# An antibody against a zinc finger domain, side chain by side chain

The target is a DNA topoisomerase type IA zinc finger domain-containing protein from an unclassified Chloroflexota bacterium, possibly just one domain of it: MLCPKDGGELVERKTRKGRTFYACSNYPTCDFTSWRKPLPNPCPACGGLLVYGAKQTAQCIKCETKFPLDELPPRDPEKA

The starting design is an antibody Fv: VH: QVQLVQSGAEVKKPGASVKVSCKASGYTFTSYDISWVRQAPGQGLEWMGVISSDGRTNYAQKLQGRVTMTTDTSTSTAYMELRSLRSDDTAVYYCARDEYRLFDVWGQGTTVTVSS VL: DIQMTQSPSSLSASVGDRVTITCRASEDIGKFLSWYQQKPGKAPKLLIYAADILQTGVPSRFSGSGSGTDFTLTISSLQPEDFATYYCQQGYGSPTFGQGTKLEIK

A model of the two together, with the target as the first chain:
Amino acid sequence: MLCPKDGGELVERKTRKGRTFYACSNYPTCDFTSWRKPLPNPCPACGGLLVYGAKQTAQCIKCETKFPLDELPPRDPEKA
Amino acid sequence: QVQLVQSGAEVKKPGASVKVSCKASGYTFTSYDISWVRQAPGQGLEWMGVISSDGRTNYAQKLQGRVTMTTDTSTSTAYMELRSLRSDDTAVYYCARDEYRLFDVWGQGTTVTVSS
Amino acid sequence: DIQMTQSPSSLSASVGDRVTITCRASEDIGKFLSWYQQKPGKAPKLLIYAADILQTGVPSRFSGSGSGTDFTLTISSLQPEDFATYYCQQGYGSPTFGQGTKLEIK
């Protein structure tokens, strides 16, 4: 997953106090974060970063458009 | 016991620089970042920037170009230098232990007074 | 920058009162909200993190709630040592603090 701010890698972080979020691998120099999990699919409307929302939805962080997850293009299956 | 101990009060003239130290003890210094936060008299709290233990920084945009933050891991000490001081830089300067923008331990504060 | 607006700016209350302080963020910050207490001449002290989790050693009369943009700090039965200034702080973006709420004895 690419950071929308600097093109670095978005990584899952978990603090010692148990907070989970997604941050640029170049943190603190790049300060991009998201508390919602990113999707690999670009926004169908504007190409921006999609994140998971409520009730099986995704939302673009750039244009704010919401999409049902089942209306997005198929993505590669992830291994467990 | 986790503790951050800061250097003593400073009185400066406009145009000078100040460097404040923050010595950490009671925890693994390299496991946390250090943020600097200041408070002008009678005012609220203003974040100035953060430094990771390996020297990576992010400064508040308003201070970019005037502030430098450094660490010395051999002494578990963080430093903040503010240059080209103005009277509105008069404040108490705090260091704080920082884990992804949560400030759970604070130094006692260092008063910096800038007066002509 | 994400703006944090506290309400009220000051309030007077008596020992034993229930006190509520609110904080509103200019954008959705999830639960990346903390509350601090500051007494005159002292450093801020962390009370609440993740919007609603008590920091170790903080009395249970303090509680937090909220998610997204609207957050509340509550003191259920005010004690003499609770007279202080309270700040909310968001940690989602570049850190910003609310302007503070001064809690005074009535």

The site includes a basic stretch (Arg13, Arg16, Lys17, Arg19), a strand bearing Phe21, and loops running from Tyr27 and Pro28 to Asp31, Thr33 and Trp35. Antibody residues carry VH or VL, and all others belong to the target. Numbering is sequential along each chain. Every structure and outcome here is a prediction, with no binding measurements behind it.

## Around Arg16 and Arg19

What happens when VH Glu99Val and VH Asp104Asn come together? The modelled interaction gets much weaker. VH Glu99 lies against Thr15 and Arg16, and VH Asp104 against Lys17. The candidate cannot be placed reliably, but removing acids beside a basic loop is a plausible cause.

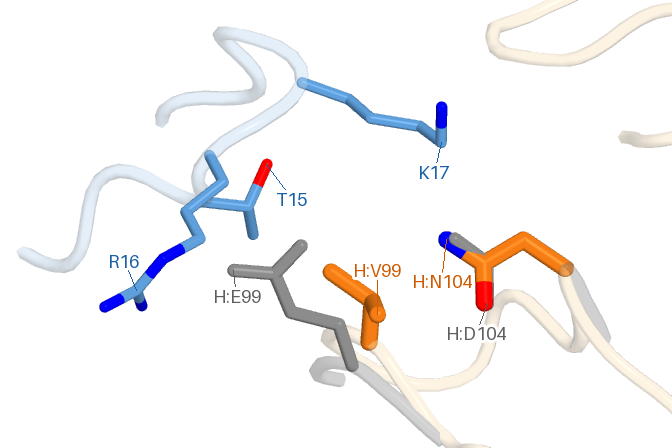
VH Glu99Val and VH Asp104Asn, overlaid on the earlier pose near Thr15, Arg16 and Lys17, with old side chains gray, new ones orange and target residues blue. Each close-up shows one of several predicted models, with close polar atoms joined by dashes; the description keeps to bonds found in a majority of the models.

How about VL Lys31Phe with VL Gln55Glu? This pair is predicted to be beneficial, and it is carried forward. VL Lys31 has no lasting contact, whereas phenylalanine rests against Thr15 and Arg19. VL Glu55 trades a hydrogen bond to Lys17 for a salt bridge with Arg16. Both mutations make the antibody less positive, which probably suits this surface.

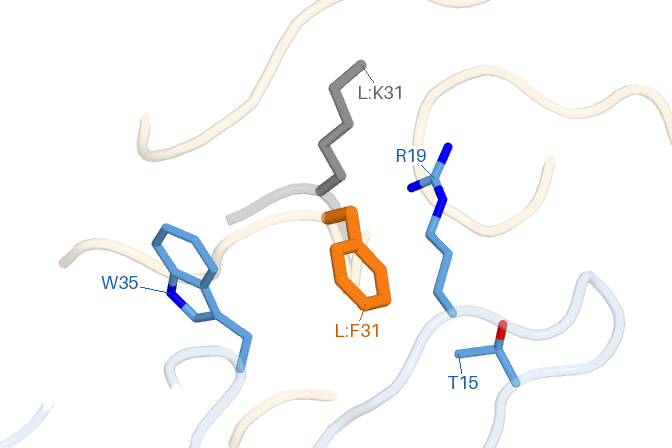
VL Lys31Phe with Thr15, Arg19 and Trp35.

What do VH Ser52Tyr and VL Asp52Thr do? They are predicted to be strongly deleterious, leaving no dependable model of the complex. In the best design so far, VH Ser52 touches Pro28 and VL Asp52 forms a salt bridge with Arg19. Threonine lacks that charge, and tyrosine may be too bulky.

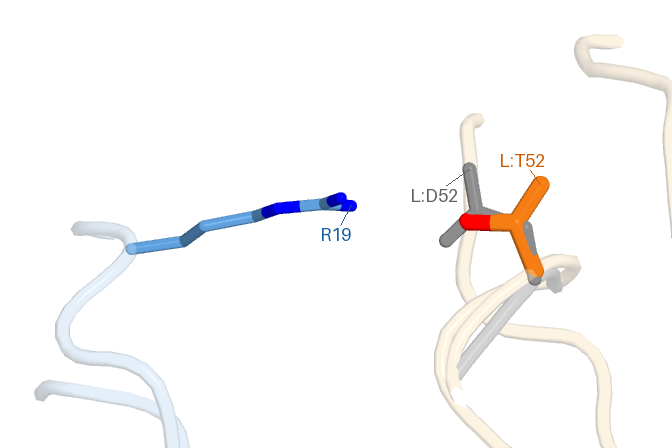
VL Asp52Thr beside Arg19, overlaid on the earlier pose.

## Across the face from Phe21 to Trp35

How does a candidate with VH Asp33Trp, VH Arg56Met, VL Phe32Asn and VL Tyr49Glu fare? Its modelled interaction is far weaker, and its position uncertain. It gives up the VL Phe32 ring that covers Phe21, Thr33 and Trp35, the VL Tyr49 ring against Arg16, and the arginine that hydrogen bonds to the Tyr27 backbone. Any of these losses could matter, as could the added tryptophan.

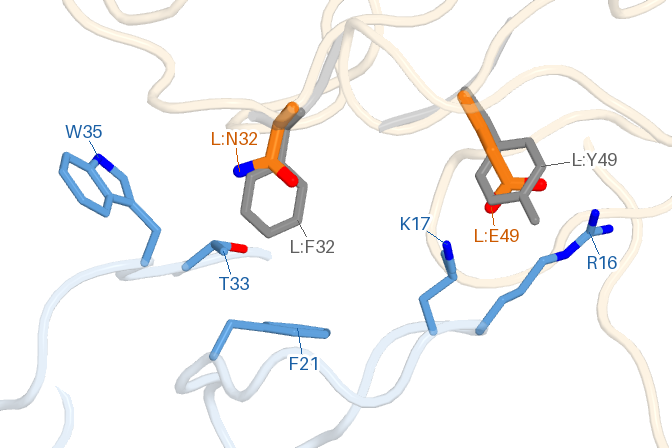
VL Phe32Asn and VL Tyr49Glu, overlaid on the earlier pose with Arg16, Lys17, Phe21, Thr33 and Trp35.

What about VH Glu99Asp, VH Arg101Lys, VL Ile53Glu and VL Tyr92Leu? The modelled interaction gets stronger, and all four stay. VL Glu53 keeps isoleucine's contact with Lys17 while adding a salt bridge to Arg19 and a hydrogen bond to Thr15. VH Asp99 preserves the Arg16 salt bridge. VH Lys101 loses arginine's salt bridge with Asp31 but gains contact with Tyr27, and VL Leu92 still meets Thr33 and Trp35 without tyrosine's hydrogen bonds. The new acid is an appealing explanation, though its effect is not isolated.

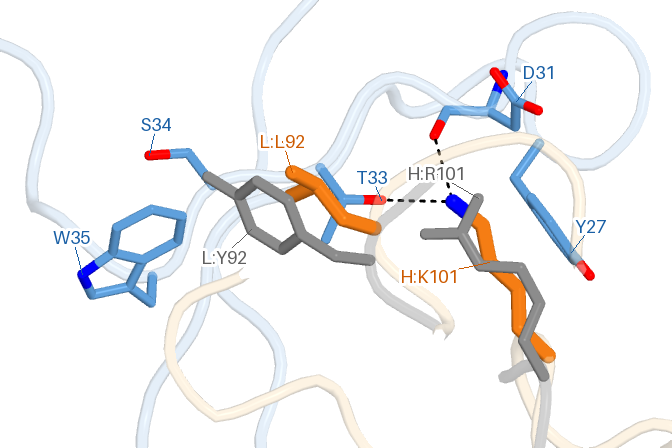
VL Tyr92Leu and VH Arg101Lys with Tyr27, Asp31, Thr33, Ser34 and Trp35.

Where do VH Tyr100Ser, VH Lys101Phe and VL Phe31Glu lead? The set is predicted to be highly deleterious, and no trustworthy pose emerges. VH Tyr100 spans Arg13, Phe21, Ala23, Tyr27 and Thr33, a reach serine cannot match. The lysine that hydrogen bonds to Thr33 and the Asp31 backbone also goes, along with the VL ring against Thr15, Arg19 and Trp35.

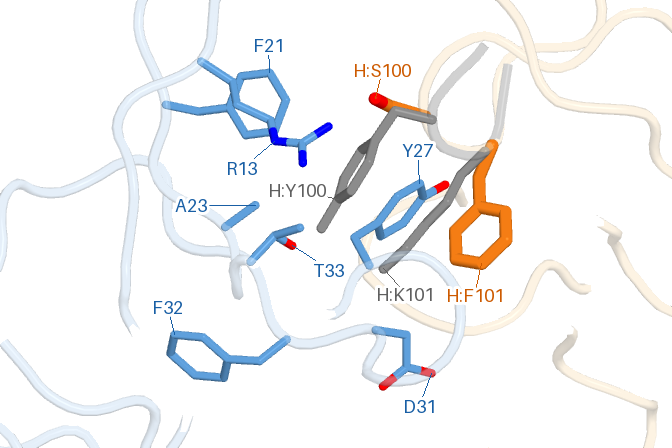
VH Tyr100Ser and VH Lys101Phe with Arg13, Phe21, Ala23, Tyr27, Asp31, Phe32 and Thr33.

What follows from VH Asp33Tyr, VH Val50Ile and VH Asp99Gln? The modelled interaction weakens. VH Tyr33 and VH Ile50 both nestle against Tyr27 and Pro28, improving on the old coverage. However, neutral VH Gln99 loses the Arg16 salt bridge, and VH Tyr100 loses its hydrogen bonds to Thr33 and the target's Phe32 backbone. Those losses may outweigh the packing.

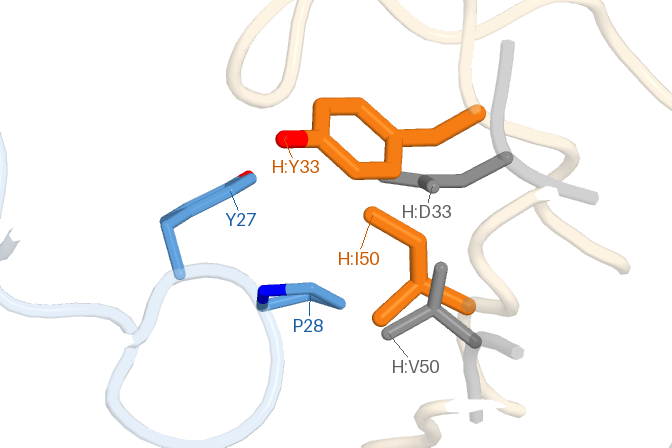
VH Val50Ile and VH Asp33Tyr beside Tyr27 and Pro28.

What is the effect of VH Asp104Gly, VL Phe32Tyr and VL Ala50Trp? A much weaker interaction is predicted. Glycine removes a salt bridge to Arg16, and VH Asp99 switches from Arg16 to Arg13. VL Trp50 gains Thr15 and Phe21, but VL Tyr32 no longer reaches Ser34 or Trp35. The added bulk may shift the fit.

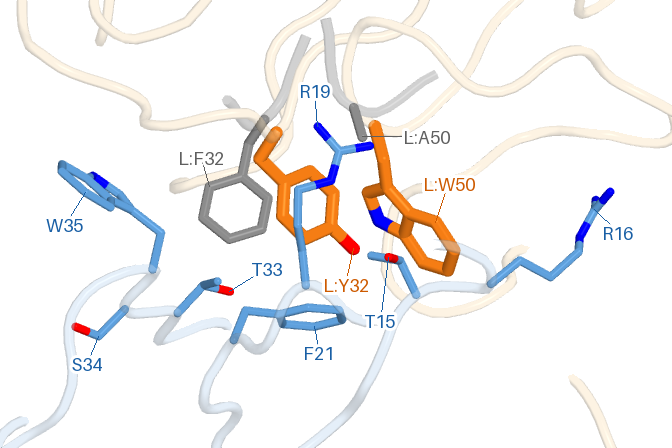
VL Phe32Tyr and VL Ala50Trp with Thr15, Arg16, Arg19, Phe21, Thr33, Ser34 and Trp35.

## The CDR3 loops and their neighbours

How do VH Tyr100Arg, VL Asp28Glu and VL Leu92Pro play out? The modelled interaction weakens sharply. Arginine replaces tyrosine's broad footprint with a hydrogen bond to the Lys14 backbone, so length alone seems no substitute for the ring. VL Pro92 picks up Phe21 but leaves Trp35, which VL Glu28 now only grazes.

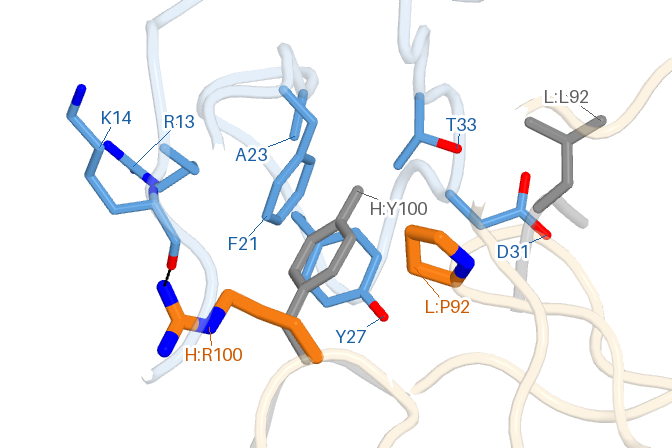
VH Tyr100Arg and VL Leu92Pro with Arg13, Lys14, Phe21, Ala23, Tyr27, Asp31 and Thr33.

And VL Phe32Leu, VL Leu92Gly and VL Ser94Phe? These are predicted to be deleterious. VL Leu32 retains only Thr33, and VL Gly92 hardly reaches the target, so both positions let go of Trp35. VL Phe94 leans on Asp31 but cannot make serine's side-chain hydrogen bond. Uncovering Trp35 is a likely cost.

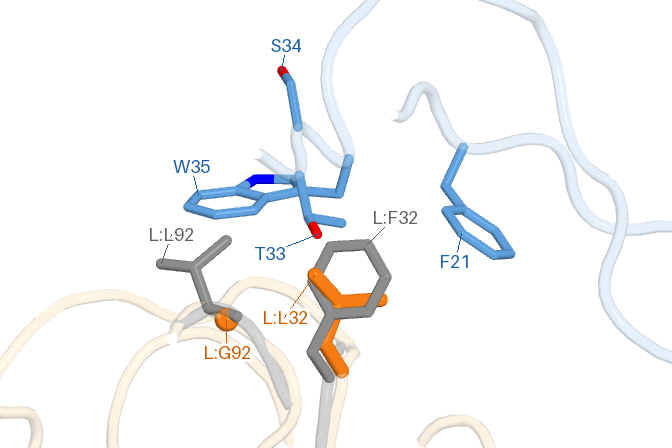
VL Phe32Leu and VL Leu92Gly with Phe21, Thr33, Ser34 and Trp35.

What comes of pairing VH Lys101His with VL Glu53Ile? The prediction is strongly deleterious. Histidine hydrogen bonds to Tyr27 and Asp31 but drops Thr33. Isoleucine still touches Lys17, yet loses the Arg19 salt bridge and the Thr15 hydrogen bond. The bridge between VH Asp99 and Arg16 also disappears, again suggesting that charge pairing matters here.

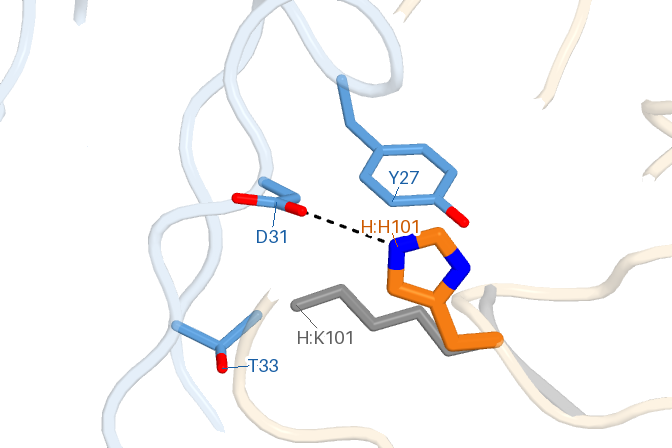
VH Lys101His with Tyr27, Asp31 and Thr33.

What if the mutations are VH Asn58Arg, VH Tyr100Asn and VL Asp52Trp? The interaction gets weaker in the model. VH Arg58 gains a salt bridge with Asp31, although it comes close to the like-charged Lys5. VH Asn100 keeps only Phe21 from tyrosine's footprint, and VL Trp52 lies against Arg19 without balancing its charge. The new bridge apparently cannot cover these losses.

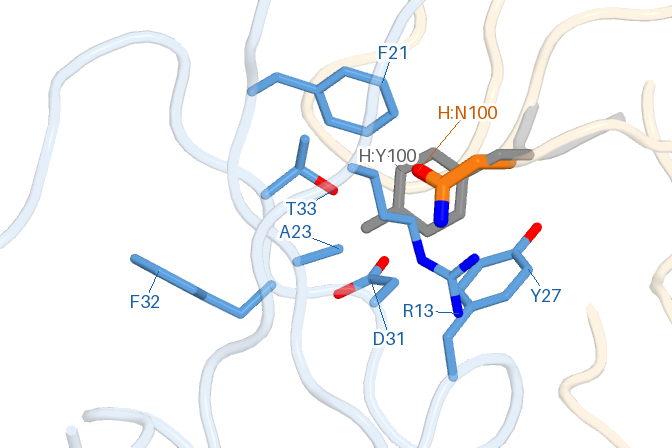
VH Tyr100Asn with Arg13, Phe21, Ala23, Tyr27, Asp31, Phe32 and Thr33.

## Around Tyr27, Pro28 and Trp35

How does the interface take VH Asp33Leu, VH Asp98Thr and VL Leu92Phe? The combination is predicted to be beneficial and becomes the best design so far. Leucine settles against Tyr27 and Pro28, which aspartate only skims, while VH Thr98 gives up a hydrogen bond to Tyr27. VL Phe92 meets Thr33 and Trp35 as leucine does, now with an aromatic face. Better nonpolar matching could explain the gain, though the individual shares are unknown.

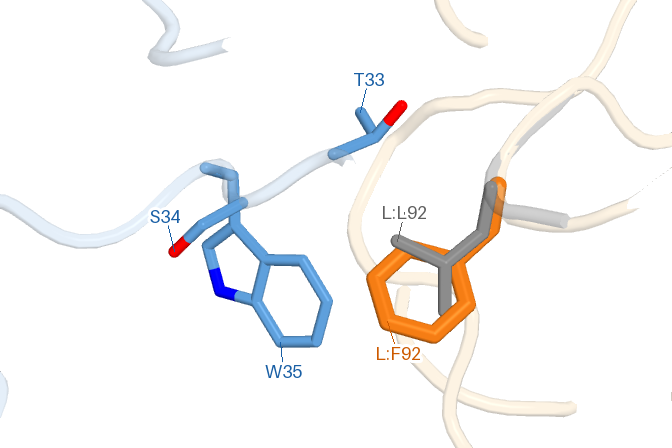
VL Leu92Phe with Thr33, Ser34 and Trp35.

What happens with VH Arg56Tyr, VL Asp28Thr, VL Gly30Val and VL Phe32Lys? The modelled interaction is much weaker, with no convincing placement. The mutations alter the VL residues around Trp35, putting a positive charge where a ring covers Phe21 and Trp35. They also remove the arginine that reaches Tyr27 and Pro28. Disruption on either side could be responsible.

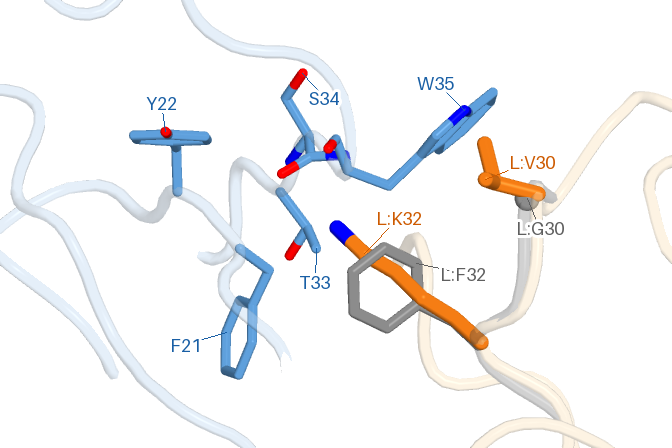
VL Phe32Lys and VL Gly30Val, overlaid on the earlier pose with Phe21, Tyr22, Thr33, Ser34 and Trp35.

What about VH Asn58Tyr, VH Asp104Arg, VL Leu54Tyr and VL Gly91Asn? Together they are predicted to be severely deleterious. VH Tyr58 contacts Lys5 in place of hydrogen bonding to the Pro28 backbone, and VH Arg104 loses the Arg16 salt bridge, plausibly through repulsion. Both VL positions stay marginal, while other VH contacts with Tyr27 and Pro28 slip.

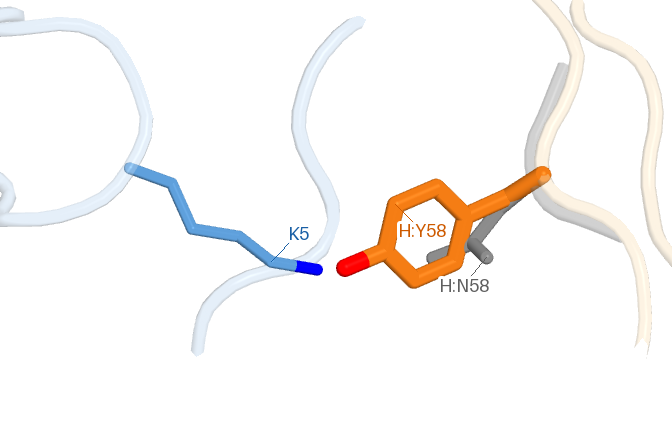
VH Asn58Tyr near Lys5, with the old binder overlaid on the new pose.

How do VH Tyr100Val and VL Phe92Tyr compare? The modelled interaction gets weaker. VL Tyr92 keeps Thr33 and Trp35 and adds a hydrogen bond through its backbone. Valine holds only Phe21 and Tyr27, without tyrosine's hydrogen bonds, and VH Asp99 loses its Arg16 bridge. The smaller VH side chain is the likelier cause.

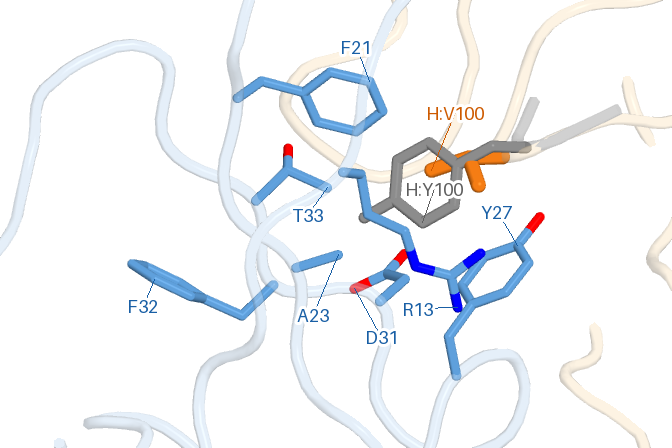
VH Tyr100Val with Arg13, Phe21, Ala23, Tyr27, Asp31, Phe32 and Thr33.

What do VH Thr98Lys and VL Gly91Leu bring? They are predicted to be strongly deleterious, and the complex cannot be modelled with confidence. The old residues only brush Tyr27 and Thr33, respectively, so lost contacts do not explain the result. Larger side chains may crowd or reshape the loops.

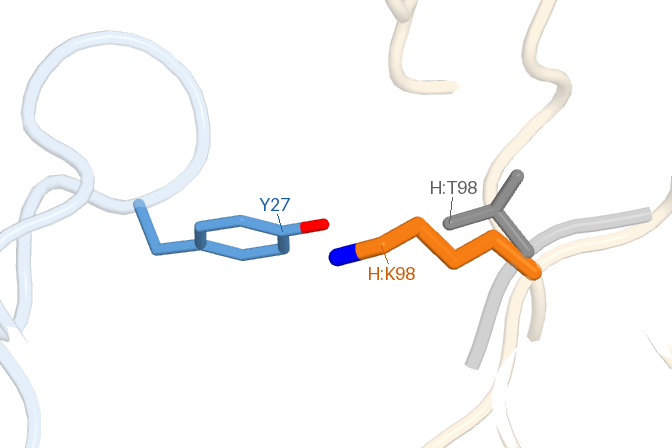
VH Thr98Lys near Tyr27, overlaid on the earlier pose.

## What this target wants

The best design overall carries VH Asp33Leu, VH Asp98Thr, VH Glu99Asp, VH Arg101Lys, VL Lys31Phe, VL Ile53Glu, VL Gln55Glu and VL Tyr92Phe. Its modelled interaction is much stronger than that of the starting design, and its interface is predicted with confidence.

Its sequence is: VH: QVQLVQSGAEVKKPGASVKVSCKASGYTFTSYLISWVRQAPGQGLEWMGVISSDGRTNYAQKLQGRVTMTTDTSTSTAYMELRSLRSDDTAVYYCARTDYKLFDVWGQGTTVTVSS VL: DIQMTQSPSSLSASVGDRVTITCRASEDIGFFLSWYQQKPGKAPKLLIYAADELETGVPSRFSGSGSGTDFTLTISSLQPEDFATYYCQQGFGSPTFGQGTKLEIK

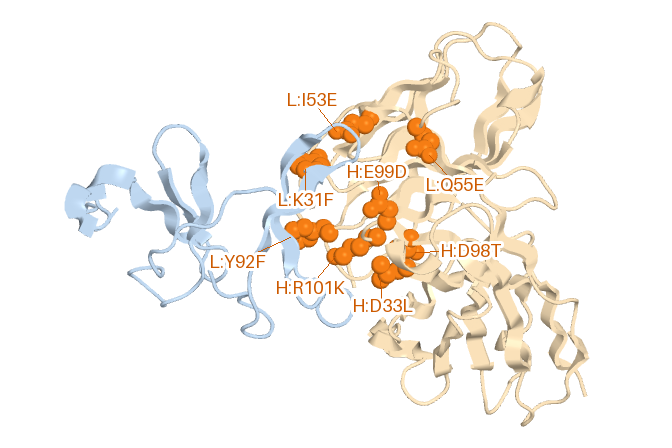
The final complex, with the target pale blue, the binder pale orange and side chains that differ from the start as orange spheres.

Because mutations always come in groups, the lessons rest on recurring patterns. The predictions favor acids facing the basic stretch: VH Asp99, VH Asp104 and VL Glu55 for Arg16, and VL Asp52 and VL Glu53 for Arg19. They favor tyrosine at VH 100, combining broad packing with hydrogen bonds, and phenylalanine at VL 31, 32 and 92 around Trp35. Leucine at VH 33 suits Tyr27 and Pro28, while VH Arg56, VH Asn58 and VH Lys101 supply hydrogen bonds to the target's backbone.

The predictions disfavor neutralizing or reversing those acids, replacing VH Tyr100 or VL Phe32, and, more tentatively, adding bulk at VH 52, VL 50 or VL 91.